# Swapping side chains on a nanobody against a Bacillota ATPase

The target is an ATPase from Bacillota, possibly just one domain of it: MNNRNETRYFQVALTTLDENVLARELRPLKEIRDSYPKYLLTMDTFNKDANYDGIQKKNILDWLLEKD

The starting nanobody, numbered sequentially like the target: QVQLQESGGGLVQAGGSLRLSCAASGSLSSFNIMGWYRQAPGKEREFVAGILNVGNAMYADSVKGRFTISRDNAKNTVYLQMNSLKPEDTAVYYCAVDDFEPVGDSGVYRYAPDYWGQGTQVTVSS

Modelled complex:
């Protein structure tokens, strides 16, 4: 039943403009030891496609617009 | 399992207003996005508006300034106030919820399958 392509981890940060907020929100995702995809959902458009050591930033509106 | 029940659709003249409601039955997690999508005949379904459980709202450019999304977390209900309606707003409007399940006490979430309502027809006559 389970499909490894369905497992995706998410954290939410309303803004990534504050370096300390960004680091705080990324930390729990970095502590997950498996290789499933990891995303940081944000409301800002700063560095829209940034990748933080394999954690992919996604703007929430863009994510909703791209949803099938 | 979460079930979604839309209401409030109907026929309205251009320039008029309608208010859509969508109540979710069942439990939503501490992080979720409730929203509205629409599909006009012969077109693909498109995002209209979404709102985080913490209250931040997002809108497609085509409705910004005319539509307002809101939610009542105690009732797990999302609303779409549609003002200044135009014939091009004619579509079936669907409520959708993206629910994110907490992963233990880790502080992160796992995406659960999204939930969709059956849709409500909005028809705007000229």
């Amino acid at each position: 039943m389970n499909n490894r392509n369905e497992t995706r981890y998410f954290q939410v940060a309303l803004t990534t403009l504050d370096e300390n907020v960004l680091a705080r929100e990324l930390r729990p995702l970095k502590e997950i030891r498996d290789s499933y995809p990891k995303y940081l959902l944000t409301m800002d458009t700063f560095n829209k496609d940034a990748n933080y050591d394999g954690i992919q930033k996604k703007n929430i509106l863009d994510w909703l617009l791209e949803k099938d | 399992q979460v079930q979604l029940q839309e209401s409030g659709g109907g026929l309205v003249q251009a320039g008029g207003s309608l208010r859509l409601s969508c109540a979710a039955s069942g439990s939503l997690s501490s992080f979720n996005i409730m929203g509205w999508y629409r599909q006009a005949p012969g077109k693909e379904r498109e995002f209209v508006a979404g709102i985080l459980n913490v209250g931040n709202a997002m809108y497609a450019d085509s409705v910004k300034g005319r539509f307002t999304i809101s939610r009542d977390n105690a009732k797990n209900t999302v609303y779409l106030q549609m003002n200044s309606l135009k014939p091009e707003d004619t579509a079936v409007y669907y409520c959708a919820v993206d629910d994110f399940e907490p992963v233990g006490d880790s502080g992160v979430y796992r995406y659960a399958p999204d939930y969709w309502g059956q849709g409500t027809q909005v028809t705007v006559s000229s």

All structures here are predictions, and each swap's effect on binding was computed rather than measured.

## Trial 1: tyrosine 109 to glutamate

Tyr109, in the nanobody's CDR3 loop, made a backbone-to-backbone hydrogen bond with target Phe10. The swap scored below the start. No reliable pose emerged; perhaps a charge fits poorly beside that aromatic ring.

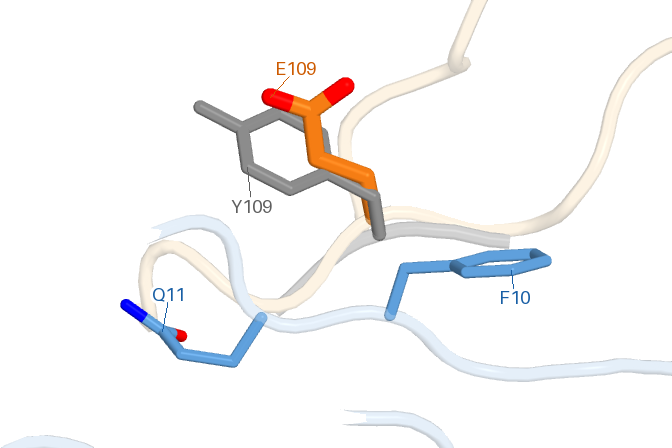
Tyrosine 109 to glutamate near Phe10 and Gln11, with the old side chain gray, the new one orange and target residues blue. Each close-up shows one of several predicted models, with close polar atoms joined by dashes; the discussion ignores those that don't recur across predictions.

## Trial 2: aspartate 98 to threonine, tyrosine 111 to phenylalanine, aspartate 114 to serine

Both CDR3 aspartates formed salt bridges with target Lys67. Tyr111 paired with target Arg8's backbone and lay against Phe10 and Trp63. This variant scored below the start. Hydrogen bonds replaced both bridges and Phe111 lost the aromatic contacts, either of which might explain the drop.

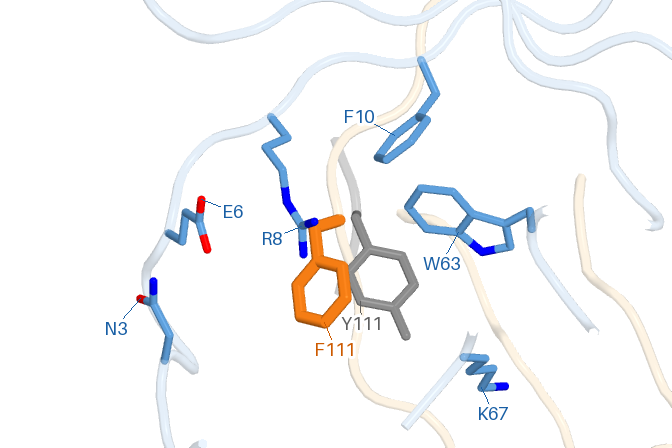
Tyrosine 111 to phenylalanine, with target Arg8, Phe10 and Trp63.

## Trial 3: phenylalanine 31 to leucine, tyrosine 109 to phenylalanine, tyrosine 111 to asparagine

Phe31, in CDR1, touched target Val12 and Leu41, while the tyrosines paired with the target's backbone. The variant scored about level with the start. Leu31 reached only Val12, but both pairings survived. Asn111 added hydrogen bonds to the backbone of target Glu6 and Arg8, possibly offsetting its lost ring.

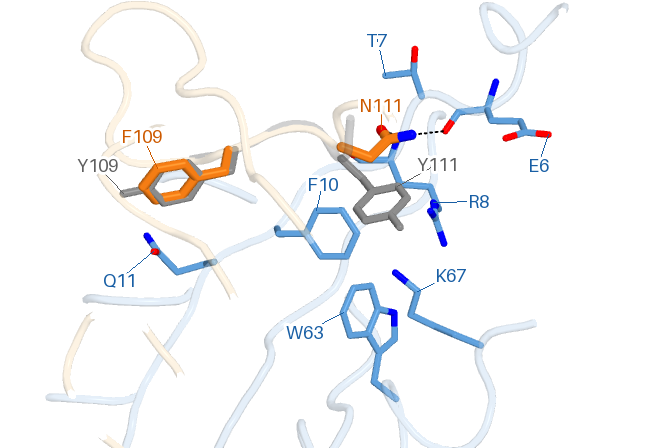
Tyrosine 111 to asparagine and tyrosine 109 to phenylalanine, with target Glu6, Arg8 and Phe10.

## Trial 4: leucine 52 to phenylalanine, tyrosine 109 to aspartate, arginine 110 to lysine

Leu52, in CDR2, rested on target Met43 and Ile60. Tyr109 paired with target Phe10, and Arg110 grazed Arg8. The result scored far below the start, with no dependable pose. Crowding at 52 or another acid at 109 could be responsible.

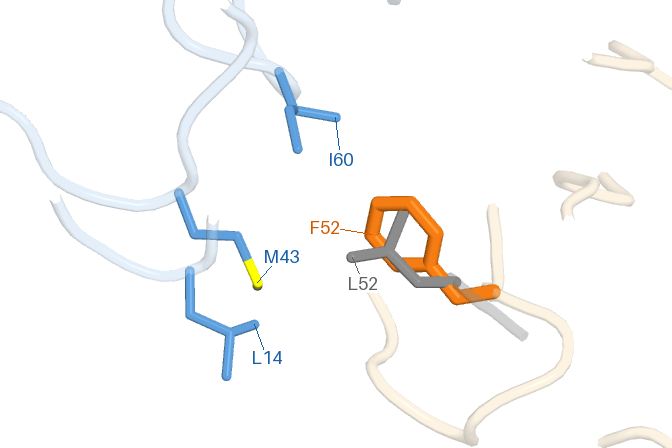
Leucine 52 to phenylalanine, with target Leu14, Met43 and Ile60.

## Trial 5: aspartate 114 to glycine

Asp114 formed a salt bridge with target Lys67. Glycine scored roughly even with the start. The bridge vanished, as did Tyr111's backbone bond to target Arg8, so both seemed dispensable here.

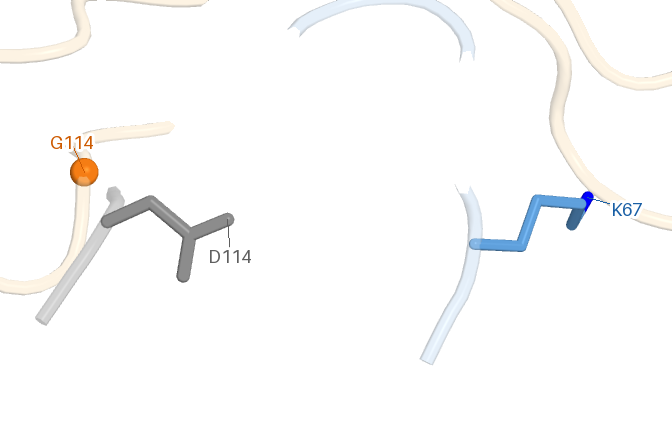
Aspartate 114 to glycine beside target Lys67.

## Trial 6: asparagine 56 to tyrosine, phenylalanine 100 to valine, arginine 110 to isoleucine

Asn56 touched target Met43, Phe100 nestled among Phe10, Leu41 and Trp63, and Arg110 brushed Arg8. Together the swaps scored far below the start and left the pose uncertain. Valine may be too small for that hydrophobic cluster, though it was not tested alone.

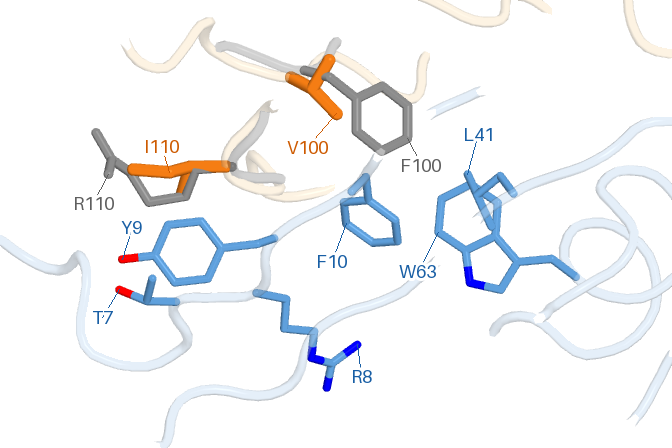
Phenylalanine 100 to valine and arginine 110 to isoleucine, with target Arg8, Phe10, Leu41 and Trp63.

## Trial 7: aspartate 98 to lysine, glutamate 101 to aspartate, tyrosine 109 to leucine

Asp98 bridged to target Lys67, Glu101 had no stable contact, and Tyr109 paired with target Phe10. This set also scored far below the start, without a trustworthy pose. Repulsion between the new lysine and Lys67 is a plausible cause.

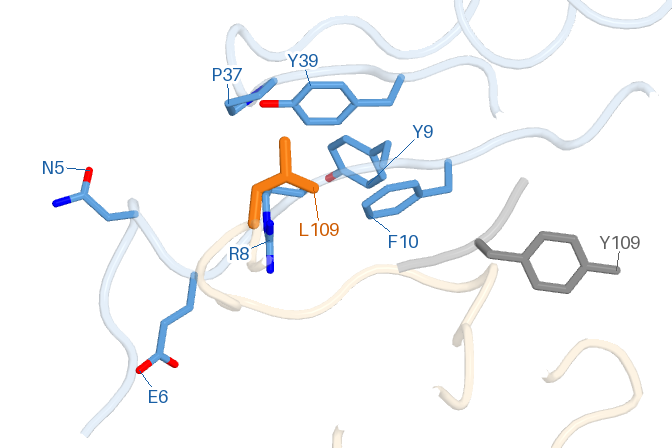
Tyrosine 109 to leucine, overlaid on the earlier design's pose, with target Arg8, Tyr9 and Phe10.

## Trial 8: tyrosine 109 to valine, tyrosine 111 to phenylalanine, aspartate 114 to threonine

The tyrosines paired with target Phe10 and Arg8, and Asp114 bridged to Lys67. The variant scored above the start and became the working design, carrying all three swaps forward.

Val109 kept its backbone bond and added side-chain contact with target Phe10. Phe111 lay against target Arg8, Phe10 and Trp63, while Thr114 hydrogen-bonded to Lys67. The nanobody's Asp98 also gained a hydrogen bond to target Trp63. Valine favors extended strands and may suit this pairing, but the credit cannot be divided.

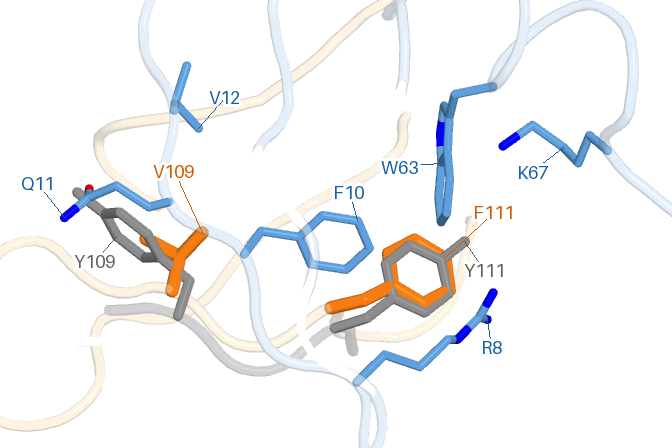
Tyrosine 111 to phenylalanine and tyrosine 109 to valine, with target Arg8, Phe10 and Trp63.

## Trial 9: isoleucine 33 to valine, glycine 50 to asparagine, glycine 107 to threonine

Ile33 leaned on the target's helical Leu64, which Gly50 just reached. Gly107 skimmed target Phe10 and Gln11. The trio scored far below the working design. Thr107 hydrogen-bonded to Gln11, but framework residues Tyr37 and Phe47 lost their contacts with Leu64, suggesting that Asn50 nudged the helix away.

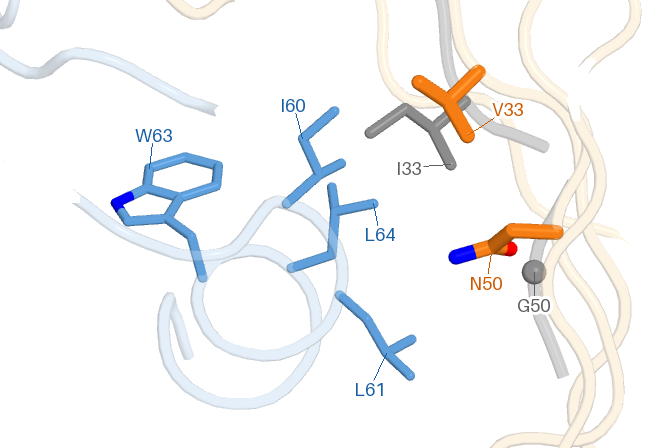
Isoleucine 33 to valine and glycine 50 to asparagine, with target Leu61 and Leu64.

## Trial 10: glycine 50 to lysine

Gly50 made only faint contact with target Leu64. Lysine scored far below the working design, and no convincing pose formed. There is probably no room for a long, charged side chain against this hydrophobic helix.

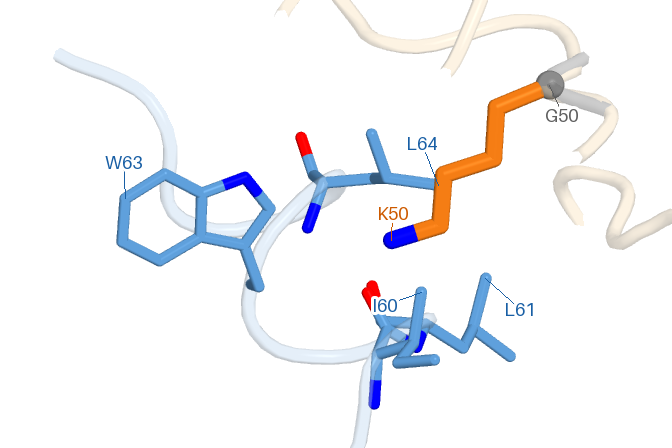
Glycine 50 to lysine, overlaid on the earlier design's pose, with target Ile60, Leu61 and Leu64.

## Trial 11: aspartate 98 to asparagine, phenylalanine 111 to arginine, proline 113 to valine

Asp98 held target Trp63 and Lys67, Phe111 met Arg8, Phe10 and Trp63, and Pro113 had no lasting partner. The variant scored below the working design. The pose shifted, Asn98 lost the salt bridge, and Arg111 only grazed the target, likely weakening two anchors.

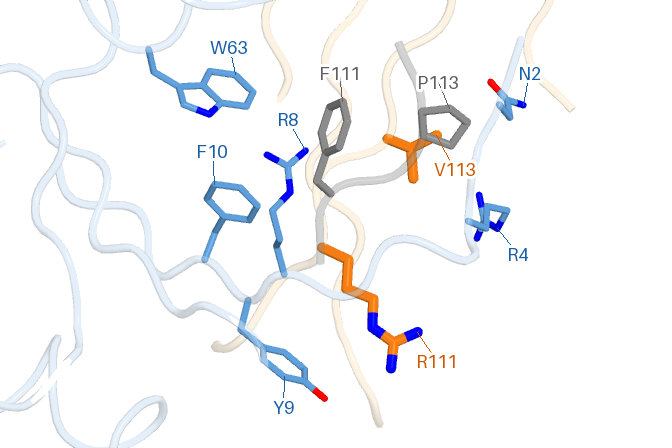
Phenylalanine 111 to arginine and proline 113 to valine, with target Arg8, Phe10 and Trp63.

## Trial 12: isoleucine 33 to leucine, glycine 50 to alanine, valine 108 to alanine

Ile33 and Gly50 faced target Leu64, while Val108 touched Tyr9, Pro28 and Leu29. These swaps scored far below the working design. Leu33 moved to target Trp63, Ala50 pressed on Leu64, and Ala108 kept only Pro28. Crowding at the helix and an underfilled patch at 108 may both have contributed.

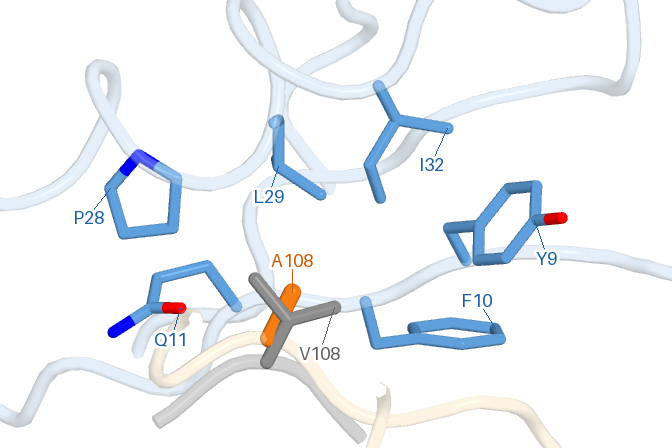
Valine 108 to alanine, with target Tyr9, Pro28 and Leu29.

## Trial 13: glycine 50 to methionine, leucine 52 to methionine, threonine 114 to glutamine

Gly50 skimmed target Leu64, Leu52 touched Ile60, and Thr114 hydrogen-bonded to Lys67. The combination scored far below the working design. Met52 loosened and Gln114 lost contact. Met50 reached Leu64, but the nanobody's Tyr37 and Phe47 let go of it, again hinting at a wedge.

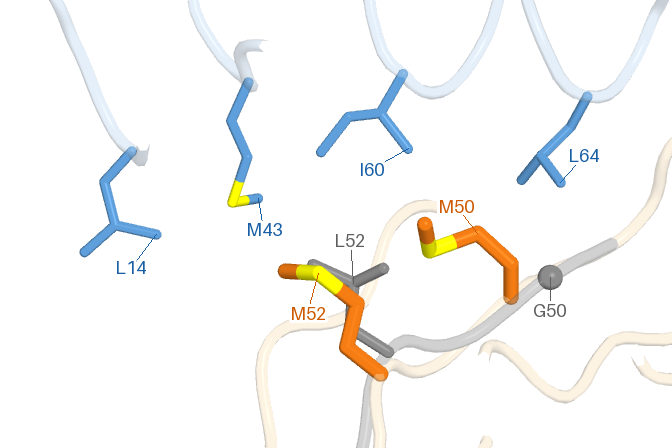
Leucine 52 and glycine 50 to methionine, with target Met43, Ile60 and Leu64.

## Trial 14: glycine 50 to alanine, glycine 107 to lysine, arginine 110 to glutamate

The glycines lightly touched target Leu64 and the Phe10–Gln11 stretch, respectively, and Arg110 rested on Thr7. The variant scored far below the working design. With no credible pose, the cause stayed unclear, though position 50 was again enlarged.

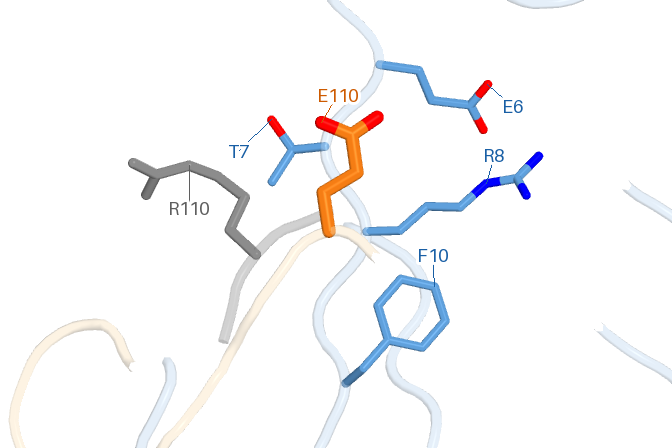
Arginine 110 to glutamate, with target Glu6, Thr7 and Arg8.

## Trial 15: proline 113 to aspartate

Pro113, in CDR3, had no consistent target contact. Aspartate scored above the working design and was kept. It found no steady partner either, so the contacts do not explain the gain.

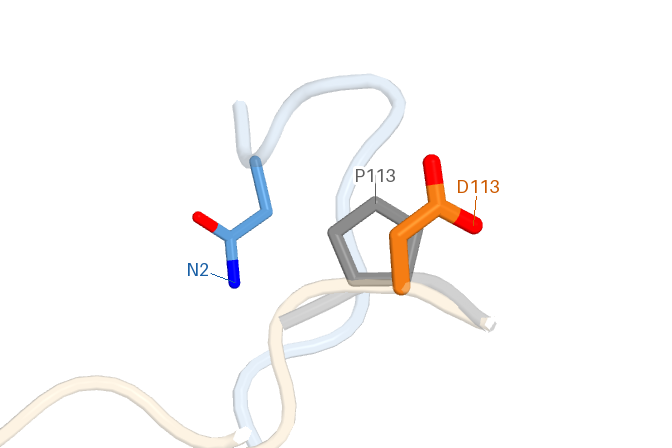
Proline 113 to aspartate, with target Asn2.

## Trial 16: serine 29 to glycine, glutamate 101 to arginine, glycine 107 to serine

Ser29 and Glu101 had no stable contacts, and Gly107 brushed target Phe10 and Gln11. The variant scored above the working design and replaced it. Of the new residues, only Ser107 engaged the target, hydrogen-bonding to Gln11. The nanobody's Phe31 and Val108 also regained target Leu41 and Ile32, respectively. Serine's hydroxyl may have helped, though no trial isolated it.

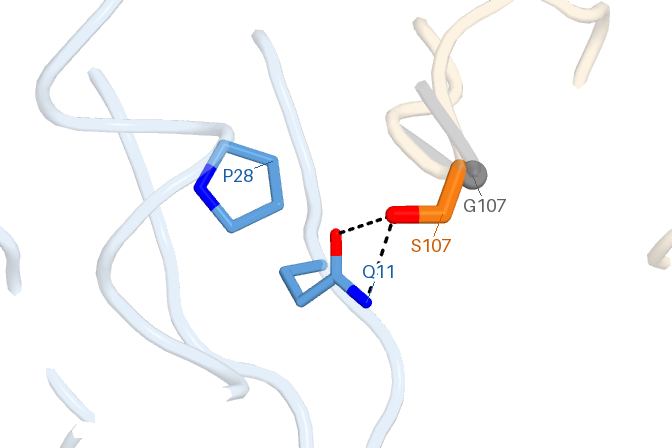
Glycine 107 to serine, with target Gln11 and Pro28.

## Trial 17: phenylalanine 111 to arginine

Phe111 paired with target Arg8's backbone and sat against Phe10 and Trp63. On its own, arginine scored far below the working design. The pairing and aromatic packing gave way to glancing contacts. Since asparagine was tolerated earlier, the problem may be a long, positive side chain near Arg8, beyond simply losing the ring.

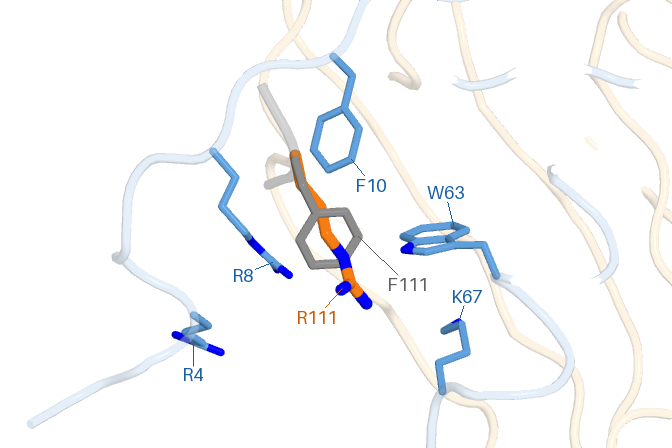
Phenylalanine 111 to arginine, with target Arg8, Phe10 and Trp63.

## Trial 18: aspartate 98 to serine, valine 103 to leucine, serine 107 to isoleucine

Asp98 held target Trp63 and Lys67, Val103 touched Tyr9, and Ser107 bonded to Gln11. The set scored far below the working design, and its pose was unresolved. Removing both the charge at 98 and the hydroxyl at 107 may have cost important polar contacts.

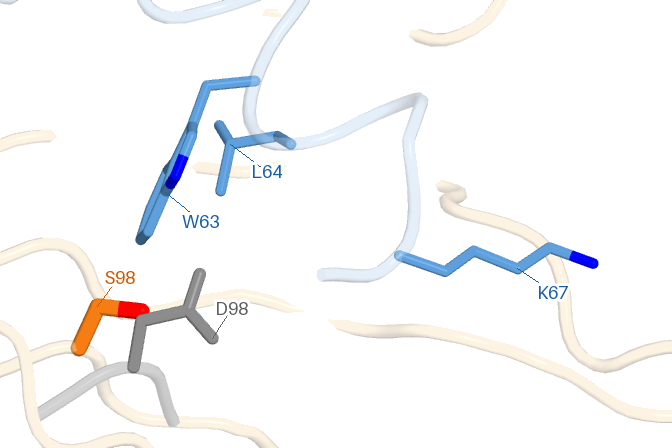
Aspartate 98 to serine, with target Trp63, Leu64 and Lys67.

## Trial 19: phenylalanine 100 to tyrosine, arginine 110 to glutamine, phenylalanine 111 to isoleucine

Both phenylalanines contacted target Phe10 and Trp63, while Arg110 grazed Arg8. This variant scored far below the working design. Gln110 reached target Tyr9, but Tyr100 and Ile111 kept only Phe10, and Asp98 lost its bond to Trp63. Releasing that tryptophan probably mattered.

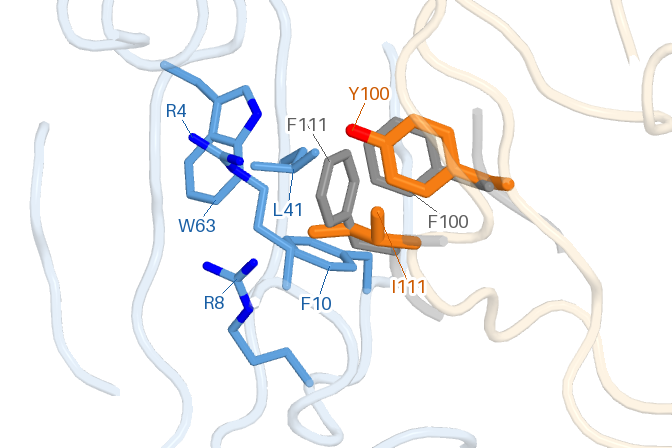
Phenylalanine 111 to isoleucine and phenylalanine 100 to tyrosine, with target Arg8, Phe10 and Trp63.

## What this target wants

The best design came from trial 16 and scored far above the start, with a confidently predicted interface. It carried Gly29, Arg101, Ser107, Val109, Phe111, Asp113 and Thr114.

Its sequence: QVQLQESGGGLVQAGGSLRLSCAASGSLGSFNIMGWYRQAPGKEREFVAGILNVGNAMYADSVKGRFTISRDNAKNTVYLQMNSLKPEDTAVYYCAVDDFRPVGDSSVVRFADTYWGQGTQVTVSS

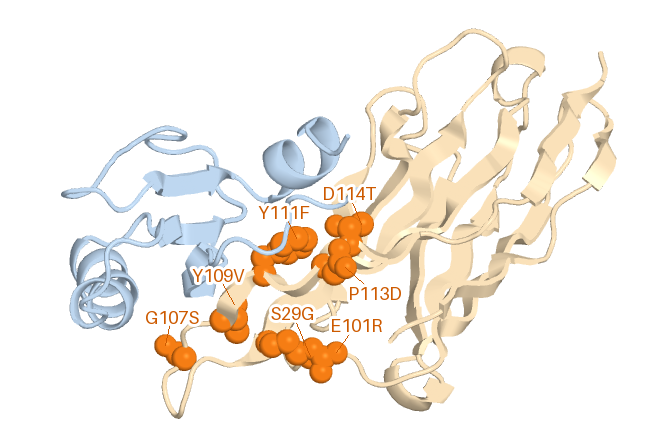
The final complex, with the target pale blue, the nanobody pale orange and side chains that differ from the start as orange spheres.

The predictions favor a CDR3 that pairs with the target's Arg8–Phe10 strand through Val109 and Phe111. Phe100 and Phe111 cover target Phe10 and Trp63, Val108 fills the patch around Pro28 and Leu29, and a small polar residue at 107 reaches Gln11. Nearby, Phe31 covers target Val12 and Leu41.

Against the target's Ile60–Leu65 helix, they favor hydrophobic Ile33, Phe47, Leu52 and Met58, with glycine leaving room at 50. Asp98 supplies the charge for target Lys67, while 114 can be neutral. Aspartate at 113 helped without a clear contact.

They disfavor an acid at 109 and arginine at 111. Every variant that replaced Gly50, Asp98 or Phe100 also scored lower, though among those swaps only lysine at 50 was tested alone.